# Editing a helical minibinder against GroES

The site on the co-chaperone GroES, from Oceanospirillales, posed a mixed chemical problem. A binder had to cover leucine and tyrosine side chains on the strands while also accommodating loops that carry amides and an arginine.

Target sequence: MTQPKPLNNLVLVDRASNPNTSEGGIVLPSTDEPQQSYGTVLDVGDKVTAPVKTGDTVLFSRYSGTEVSFQGKLFVLMREEELLATV

Starting binder, 65 residues: SLAEIAEKRRRYSALQEVYAMMERDAREFERIGSPEARKEARRTRNVMRNARMLMRQLERELANQ

Predicted starting complex, target first:
């Protein structure tokens, strides 16, 4: 598999990307990295009780969660309590 | 209960901030105007529309106490 497995109360999120830093653009090593406030749920830990499932779009505060690099891809791990809404 | 109302108000305030940030991002993507940026702007505005519907529902619930 090509993604990490969230444990406990964690939710794995694919944060929406910034097209200025896509593979077709210039990537700057600066503090201007995009951090969108929404993303798609990829997986849900086995202790999550919130009504969230794979495929949902979730909203969260921009600084929530922890970025994780896994096999060359970036993911965000979030506690279920950091999710504001599914949309 | 008072605790439930307080949680709804906190959630509403956090959603207001997220909505404002998404609007700024969408406007920036629209200013950039590349095909990729326009696609991301449309996705962002669709998410914003859904978020606004949720925010209006919370407004109604908070007004009914």
């Amino acid at each position: 598999m090509t993604q990490p497995k969230p444990l406990n109360n964690l939710v794995l999120v694919d944060r929406a990307s910034n097209p200025n830093t896509s593979e077709g653009g210039i990537v700057l090593p600066s503090t201007d990295e995009p951090q969108q406030s929404y993303g798609t749920v990829l997986d849900v830990g086995d202790k999550v009780t919130a009504p969230v499932k794979t495929g949902d779009t979730v909203l969260f505060s921009r600084y929530s969660g922890t970025e994780v690099s896994f096999q060359g891809k970036l993911f965000v791990l979030m506690r279920e309590e950091e999710l504001l809404a599914t949309v | 209960s008072l605790a439930e109302i307080a949680e709804k108000r906190r959630r509403y305030s956090a959603l207001q901030e997220v909505y404002a940030m998404m609007e700024r991002d969408a406007r920036e993507f629209e200013r950039i105007g590349s095909p990729e940026a326009r696609k991301e702007a449309r996705r962002t505005r669709n998410v914003m529309r859904n978020a606004r519907m949720l925010m209006r529902q919370l407004e109604r619930e908070l007004a009914n106490q």

On the binder's first helix, A14 and L15 lay against target L84, whose backbone accepted a hydrogen bond from R11. V18 met target S37, M22 met target Y38 and L59, and F29 met target N18 and P19. Target R62 touched M21 and formed a salt bridge with D25. On the second helix, E40, T44 and V47 surrounded target Y38, while N50 reached target V87.

All structures and effects were computed rather than measured. Each design was made from, and compared with, the best so far, called the baseline.

## D25E/R43K

With D25E/R43K, predicted binding came out about equal to the baseline. The longer E25 gave up the salt bridge to target R62 and rested against target Q36, suggesting that the ion pair was dispensable. K43, like the arginine, only grazed target Y38. Neither edit was kept.

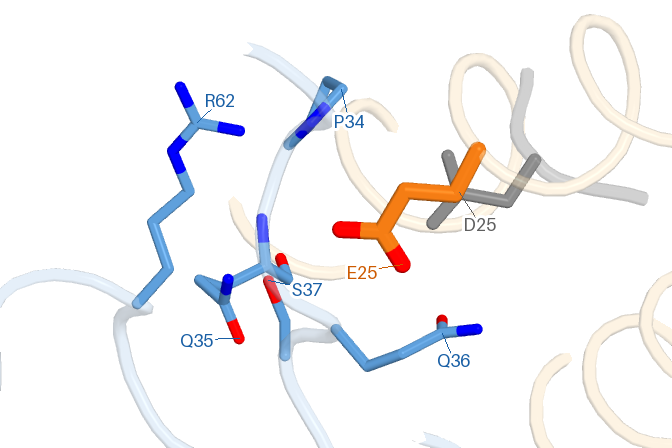
D25E near target Q36 and R62, with the old side chain gray, the new one orange and target residues blue. Here and below, any dashes link polar atoms that lie close in one sampled model; the description keeps to bonds found in a majority of the models.

## L15Q/R43H

Swapping in L15Q/R43H left a much weaker predicted binder. No reliable pose emerged. Glutamine put a polar amide where leucine had covered target L84, a plausible cost, although H43 may have contributed.

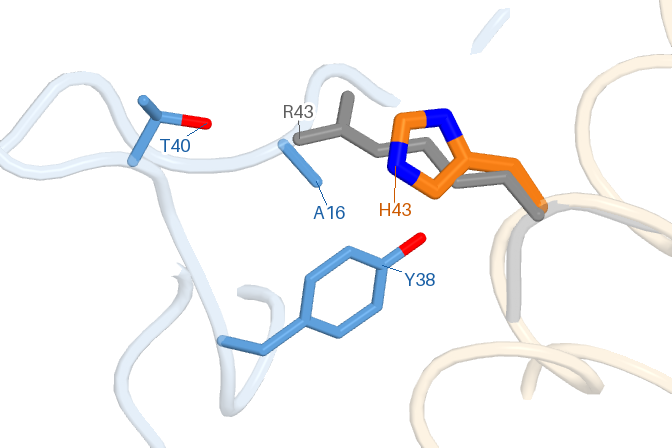
R43H overlaid on the baseline pose, near target A16, Y38 and T40.

## R43K

Applied alone, R43K was binding-neutral in the model and was not retained. Both long, cationic side chains merely brushed target Y38, so the guanidinium group appeared to add little.

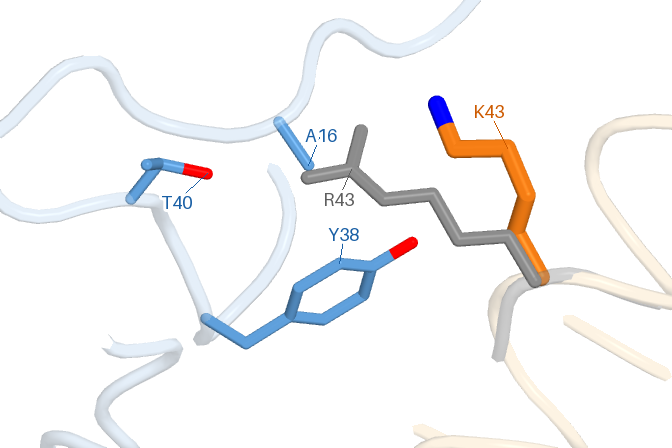
R43K beside target A16, Y38 and T40.

## M21Y/N50I

M21Y/N50I was expected to weaken binding. Flexible M21 had lain against target R62, and N50 against target V87. The variant could not be placed confidently, leaving it unclear whether the rigid ring or the branched isoleucine was responsible.

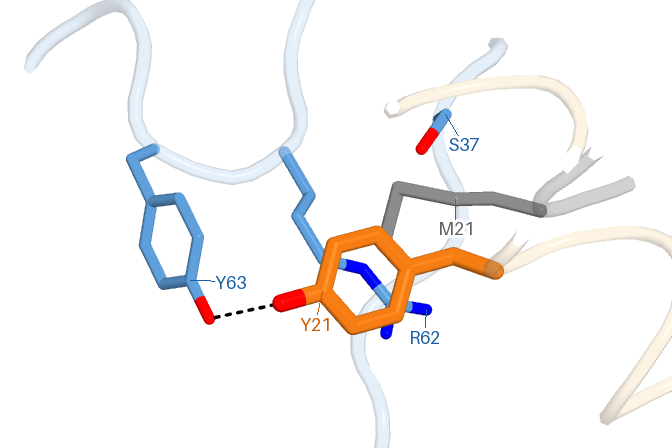
M21Y with target S37, R62 and Y63.

## L15Q/R43N

The L15Q/R43N design was predicted to fall far short of the baseline. It too lacked a dependable pose. The recurrence with a different residue at 43 pointed toward lost hydrophobic cover of target L84, though L15Q was never tested alone.

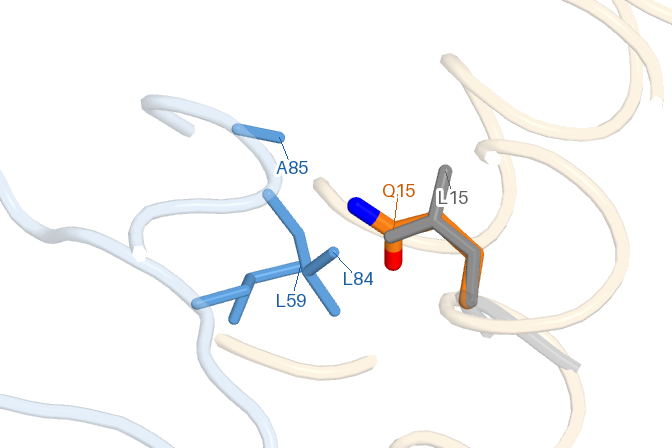
L15Q superimposed on the baseline pose, near target L59, L84 and A85.

## M21Q

M21Q rendered the binder more potent in the model. Glutamine preserved the packing against target R62 and added a hydrogen bond to it, probably because an amide oxygen suits a guanidinium better than a thioether does. Elsewhere, E40 gained a hydrogen bond to target Q36, and M22 lost contact with target Y38. This design became the baseline.

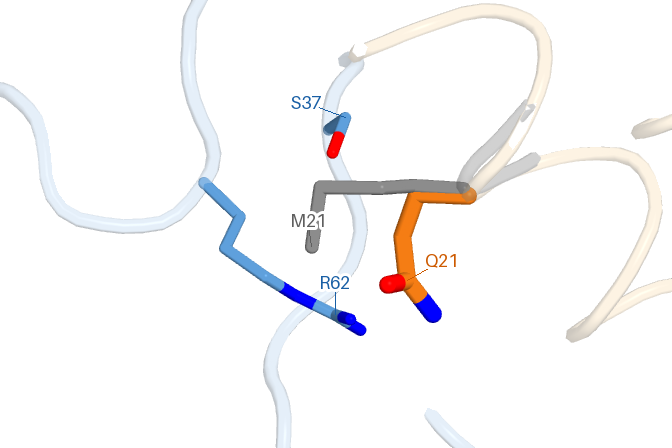
M21Q beside target S37 and R62.

## L15H/V47L

With L15H/V47L, computed binding came out far weaker. The edits placed a polar ring by target L84 and a longer side chain by target Y38. Either could have disturbed the packing, but no trustworthy pose was available to tell.

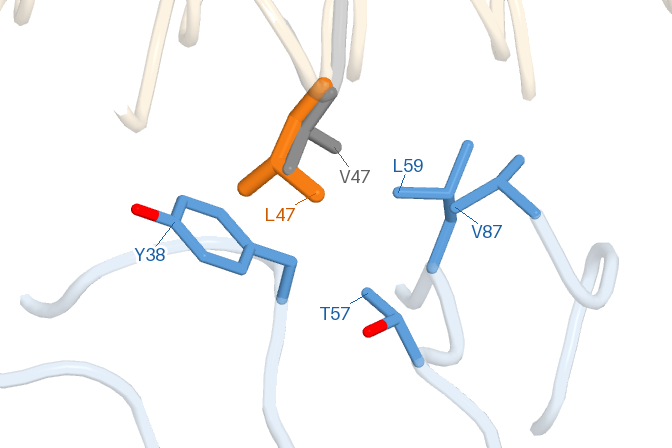
V47L overlaid on the baseline pose, near target Y38, T57, L59 and V87.

## Q21M/R43Y

Swapping in Q21M/R43Y gave a far poorer predicted binder. The pose changed: M21 made no lasting contact, forfeiting the hydrogen bond to target R62, while residue 43 left target Y38 for target P34 and R62. The tyrosine may have encouraged this rearrangement.

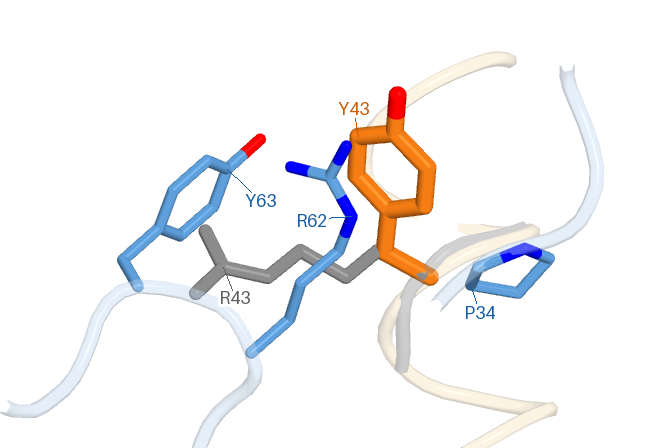
R43Y near target P34, R62 and Y63, with the earlier binder laid onto the new pose.

## E28Q

E28Q was computed to be binding-neutral and was not kept. Glutamate had scarcely reached target N20, and glutamine made no persistent contact, consistent with a peripheral charge that mattered little.

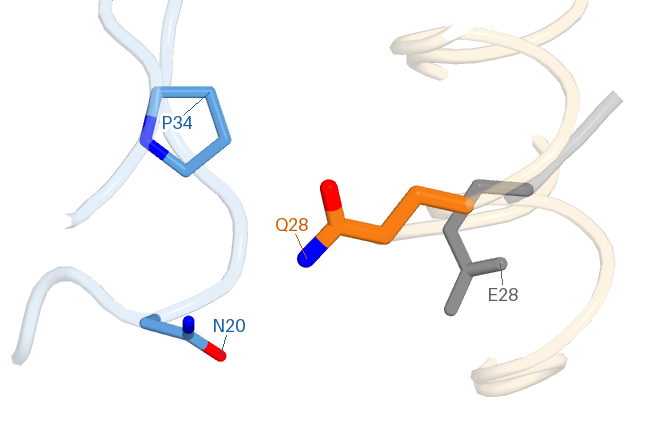
E28Q with target N20 and P34.

## M22L/V47D

M22L/V47D was expected to make binding much weaker. No credible pose was found. M22 had covered target L59, and V47 the ring of target Y38. Burying a carboxylate against that ring would be costly, although the branched L22 might also have fitted poorly.

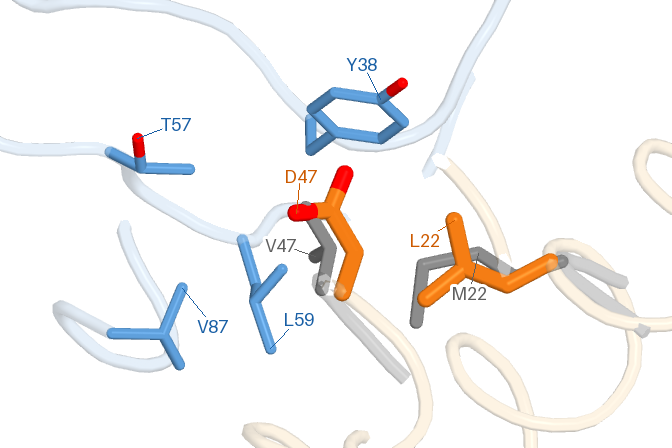
M22L/V47D superimposed on the baseline pose, near target Y38, T57, L59 and V87.

## V18T/Q21Y

In the prediction, V18T/Q21Y underperformed the baseline by a wide margin. Threonine introduced a hydroxyl where valine had met target S37, and tyrosine removed the amide that bonded to target R62. The pose was too uncertain to separate these effects.

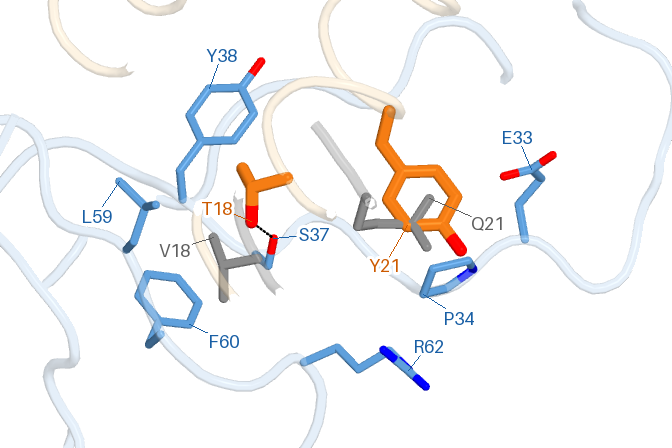
V18T/Q21Y with target S37, Y38, L59 and R62.

## Q21Y/V47W

Q21Y/V47W rendered the binder far less potent by prediction. As in the earlier designs containing Y21, no firm pose emerged. Besides the loss of the amide at target R62, an indole may have been too large for valine's place against target Y38.

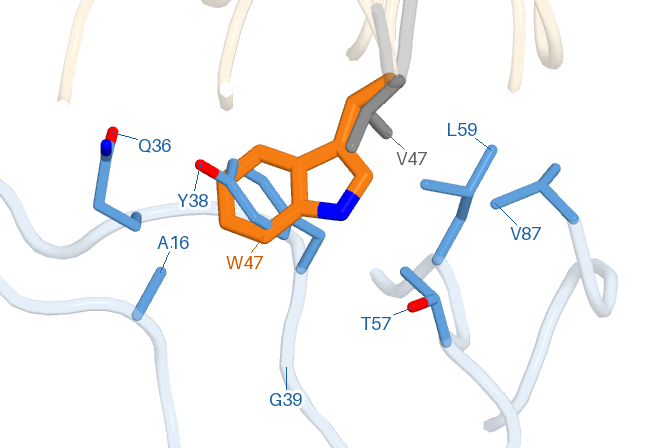
V47W overlaid on the baseline pose, near target Y38, T57, L59 and V87.

## M22L/R38L

With M22L/R38L, modelled binding came out weaker. Residue 22 moved from target L59 to target Y38, and T44 stopped packing against that tyrosine. Binder residue 38 made no stable contact in either form, so the uncovering of L59 was the likelier, though unproven, cause.

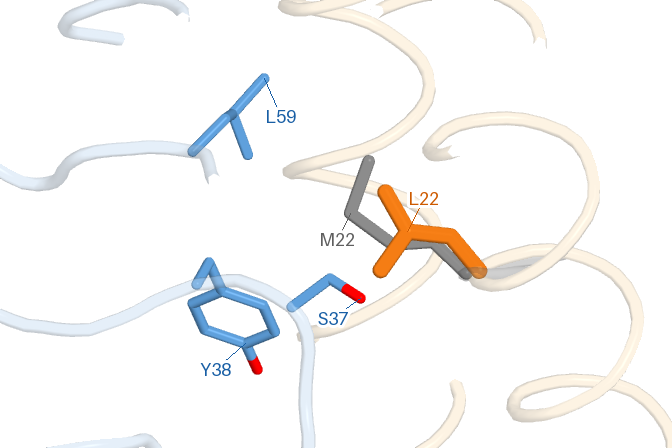
M22L beside target S37, Y38 and L59.

## Q21R

Swapping in Q21R left a much weaker predicted binder. Arginine abandoned the like-charged target R62 for a salt bridge with target E33 and a hydrogen bond to the backbone of target Q35. D25 gained contacts with target P19 and Q36, while E40 lost its own with both. The new bonds apparently did not repay this reorganization.

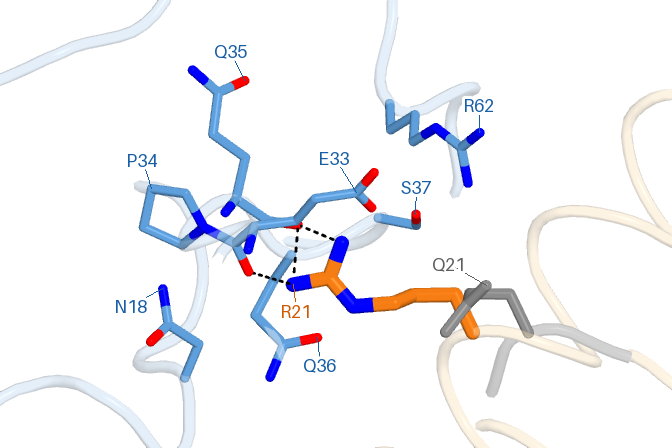
Q21R with target E33, Q35, Q36 and R62.

## L15F/L54I

L15F/L54I strongly disfavored binding in the model. Phenylalanine reached target L59 and A85 as well as L84, while I54, like leucine, only skimmed target A85, T86 and V87. The contacts did not explain the loss.

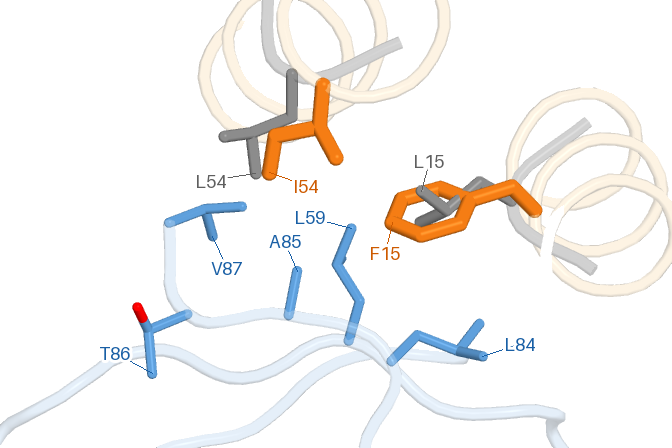
L15F/L54I with target L59, L84, A85, T86 and V87.

## D25N/E40K

D25N/E40K was expected to make binding much stronger. N25 exchanged the salt bridge with target R62 for packing on target P19 and Q36 and a hydrogen bond to Q36. K40 gave up glutamate's hydrogen bonds to target Q36 and Y38 and lay against target S17, while R43 gained a hydrogen bond to target T40. A neutral amide may have suited the loop better than a carboxylate, but neither edit was isolated. Both entered the baseline.

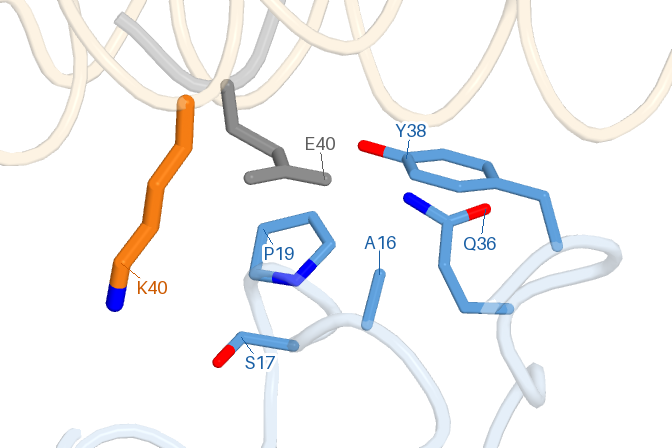
E40K near target S17, P19, Q36 and Y38.

## K40E/T44I

The K40E/T44I design was predicted to outperform the baseline. Restored E40 again touched target P19 and hydrogen-bonded to target Q36 and Y38. I44 lost threonine's hydrogen bond to Y38 but offered that ring a larger nonpolar surface. N25 gained a bond to the backbone of target Q35, and A37 met target P19. Either edit could have helped, and both were carried forward.

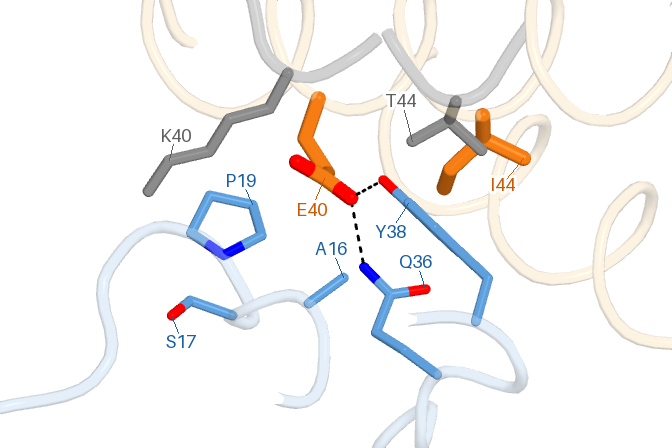
K40E/T44I with target S17, P19, Q36 and Y38.

## Q21W/E40W

Q21W/E40W rendered the binder far less potent in the model. W21 packed against target P34 and R62 and bonded to the backbone of target Q35, a bond that N25 lost. W40 spread over target S17, N18 and P19 but surrendered the hydrogen bonds to target Q36 and Y38. Added bulk seemingly could not replace the polar network.

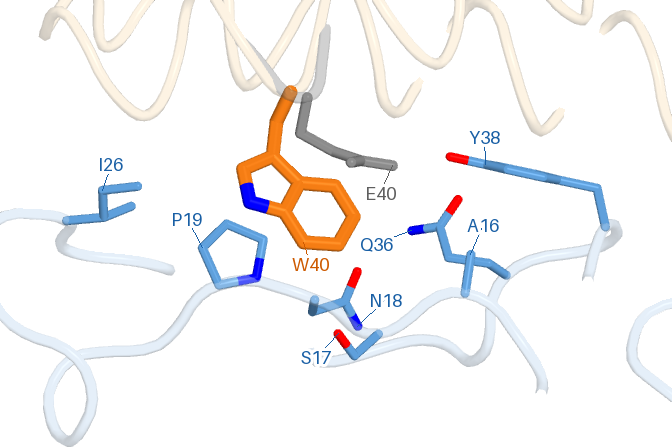
E40W near target S17, N18, P19, Q36 and Y38.

## The final design

The best design carried M21Q/D25N/T44I relative to the start. It had a confidently modelled interface and far stronger predicted binding than the starting binder.

Final sequence: SLAEIAEKRRRYSALQEVYAQMERNAREFERIGSPEARKEARRIRNVMRNARMLMRQLERELANQ

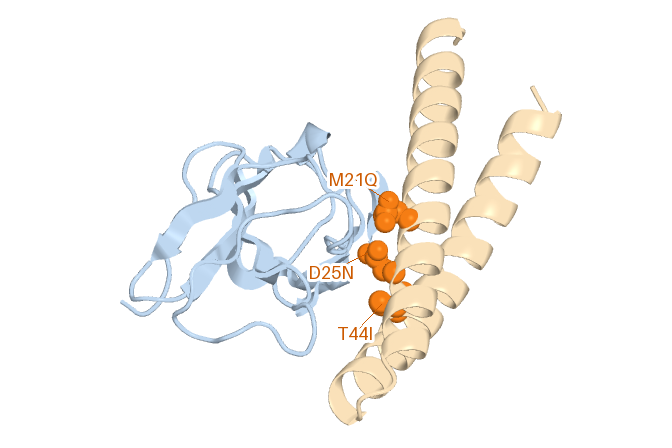
The final complex, with the target pale blue, the binder pale orange and side chains that differ from the start as orange spheres.

## What this target wants from a binder

On the strands, the predictions favored moderately sized nonpolar side chains: binder L15 against target L59 and L84, M22 against L59, and I44 and V47 against target Y38. Along the loops, they favored amides, with Q21 beside target R62 and N25 bonding to target Q35 and Q36. Binder E40 linked target Q36 and Y38, although lysine also appeared there in an improved design. R11, A14, F29 and A37 completed the interface but were never varied.

The predictions disfavored arginine at binder position 21. They also went against designs with aromatic rings at 21, polar or aromatic residues at 15, leucine at 22, or larger or charged residues at 47, though these always came with a second edit. Conservative changes at 28 and 43 made little difference. Extra contacts or a new salt bridge did not by themselves signal stronger predicted binding.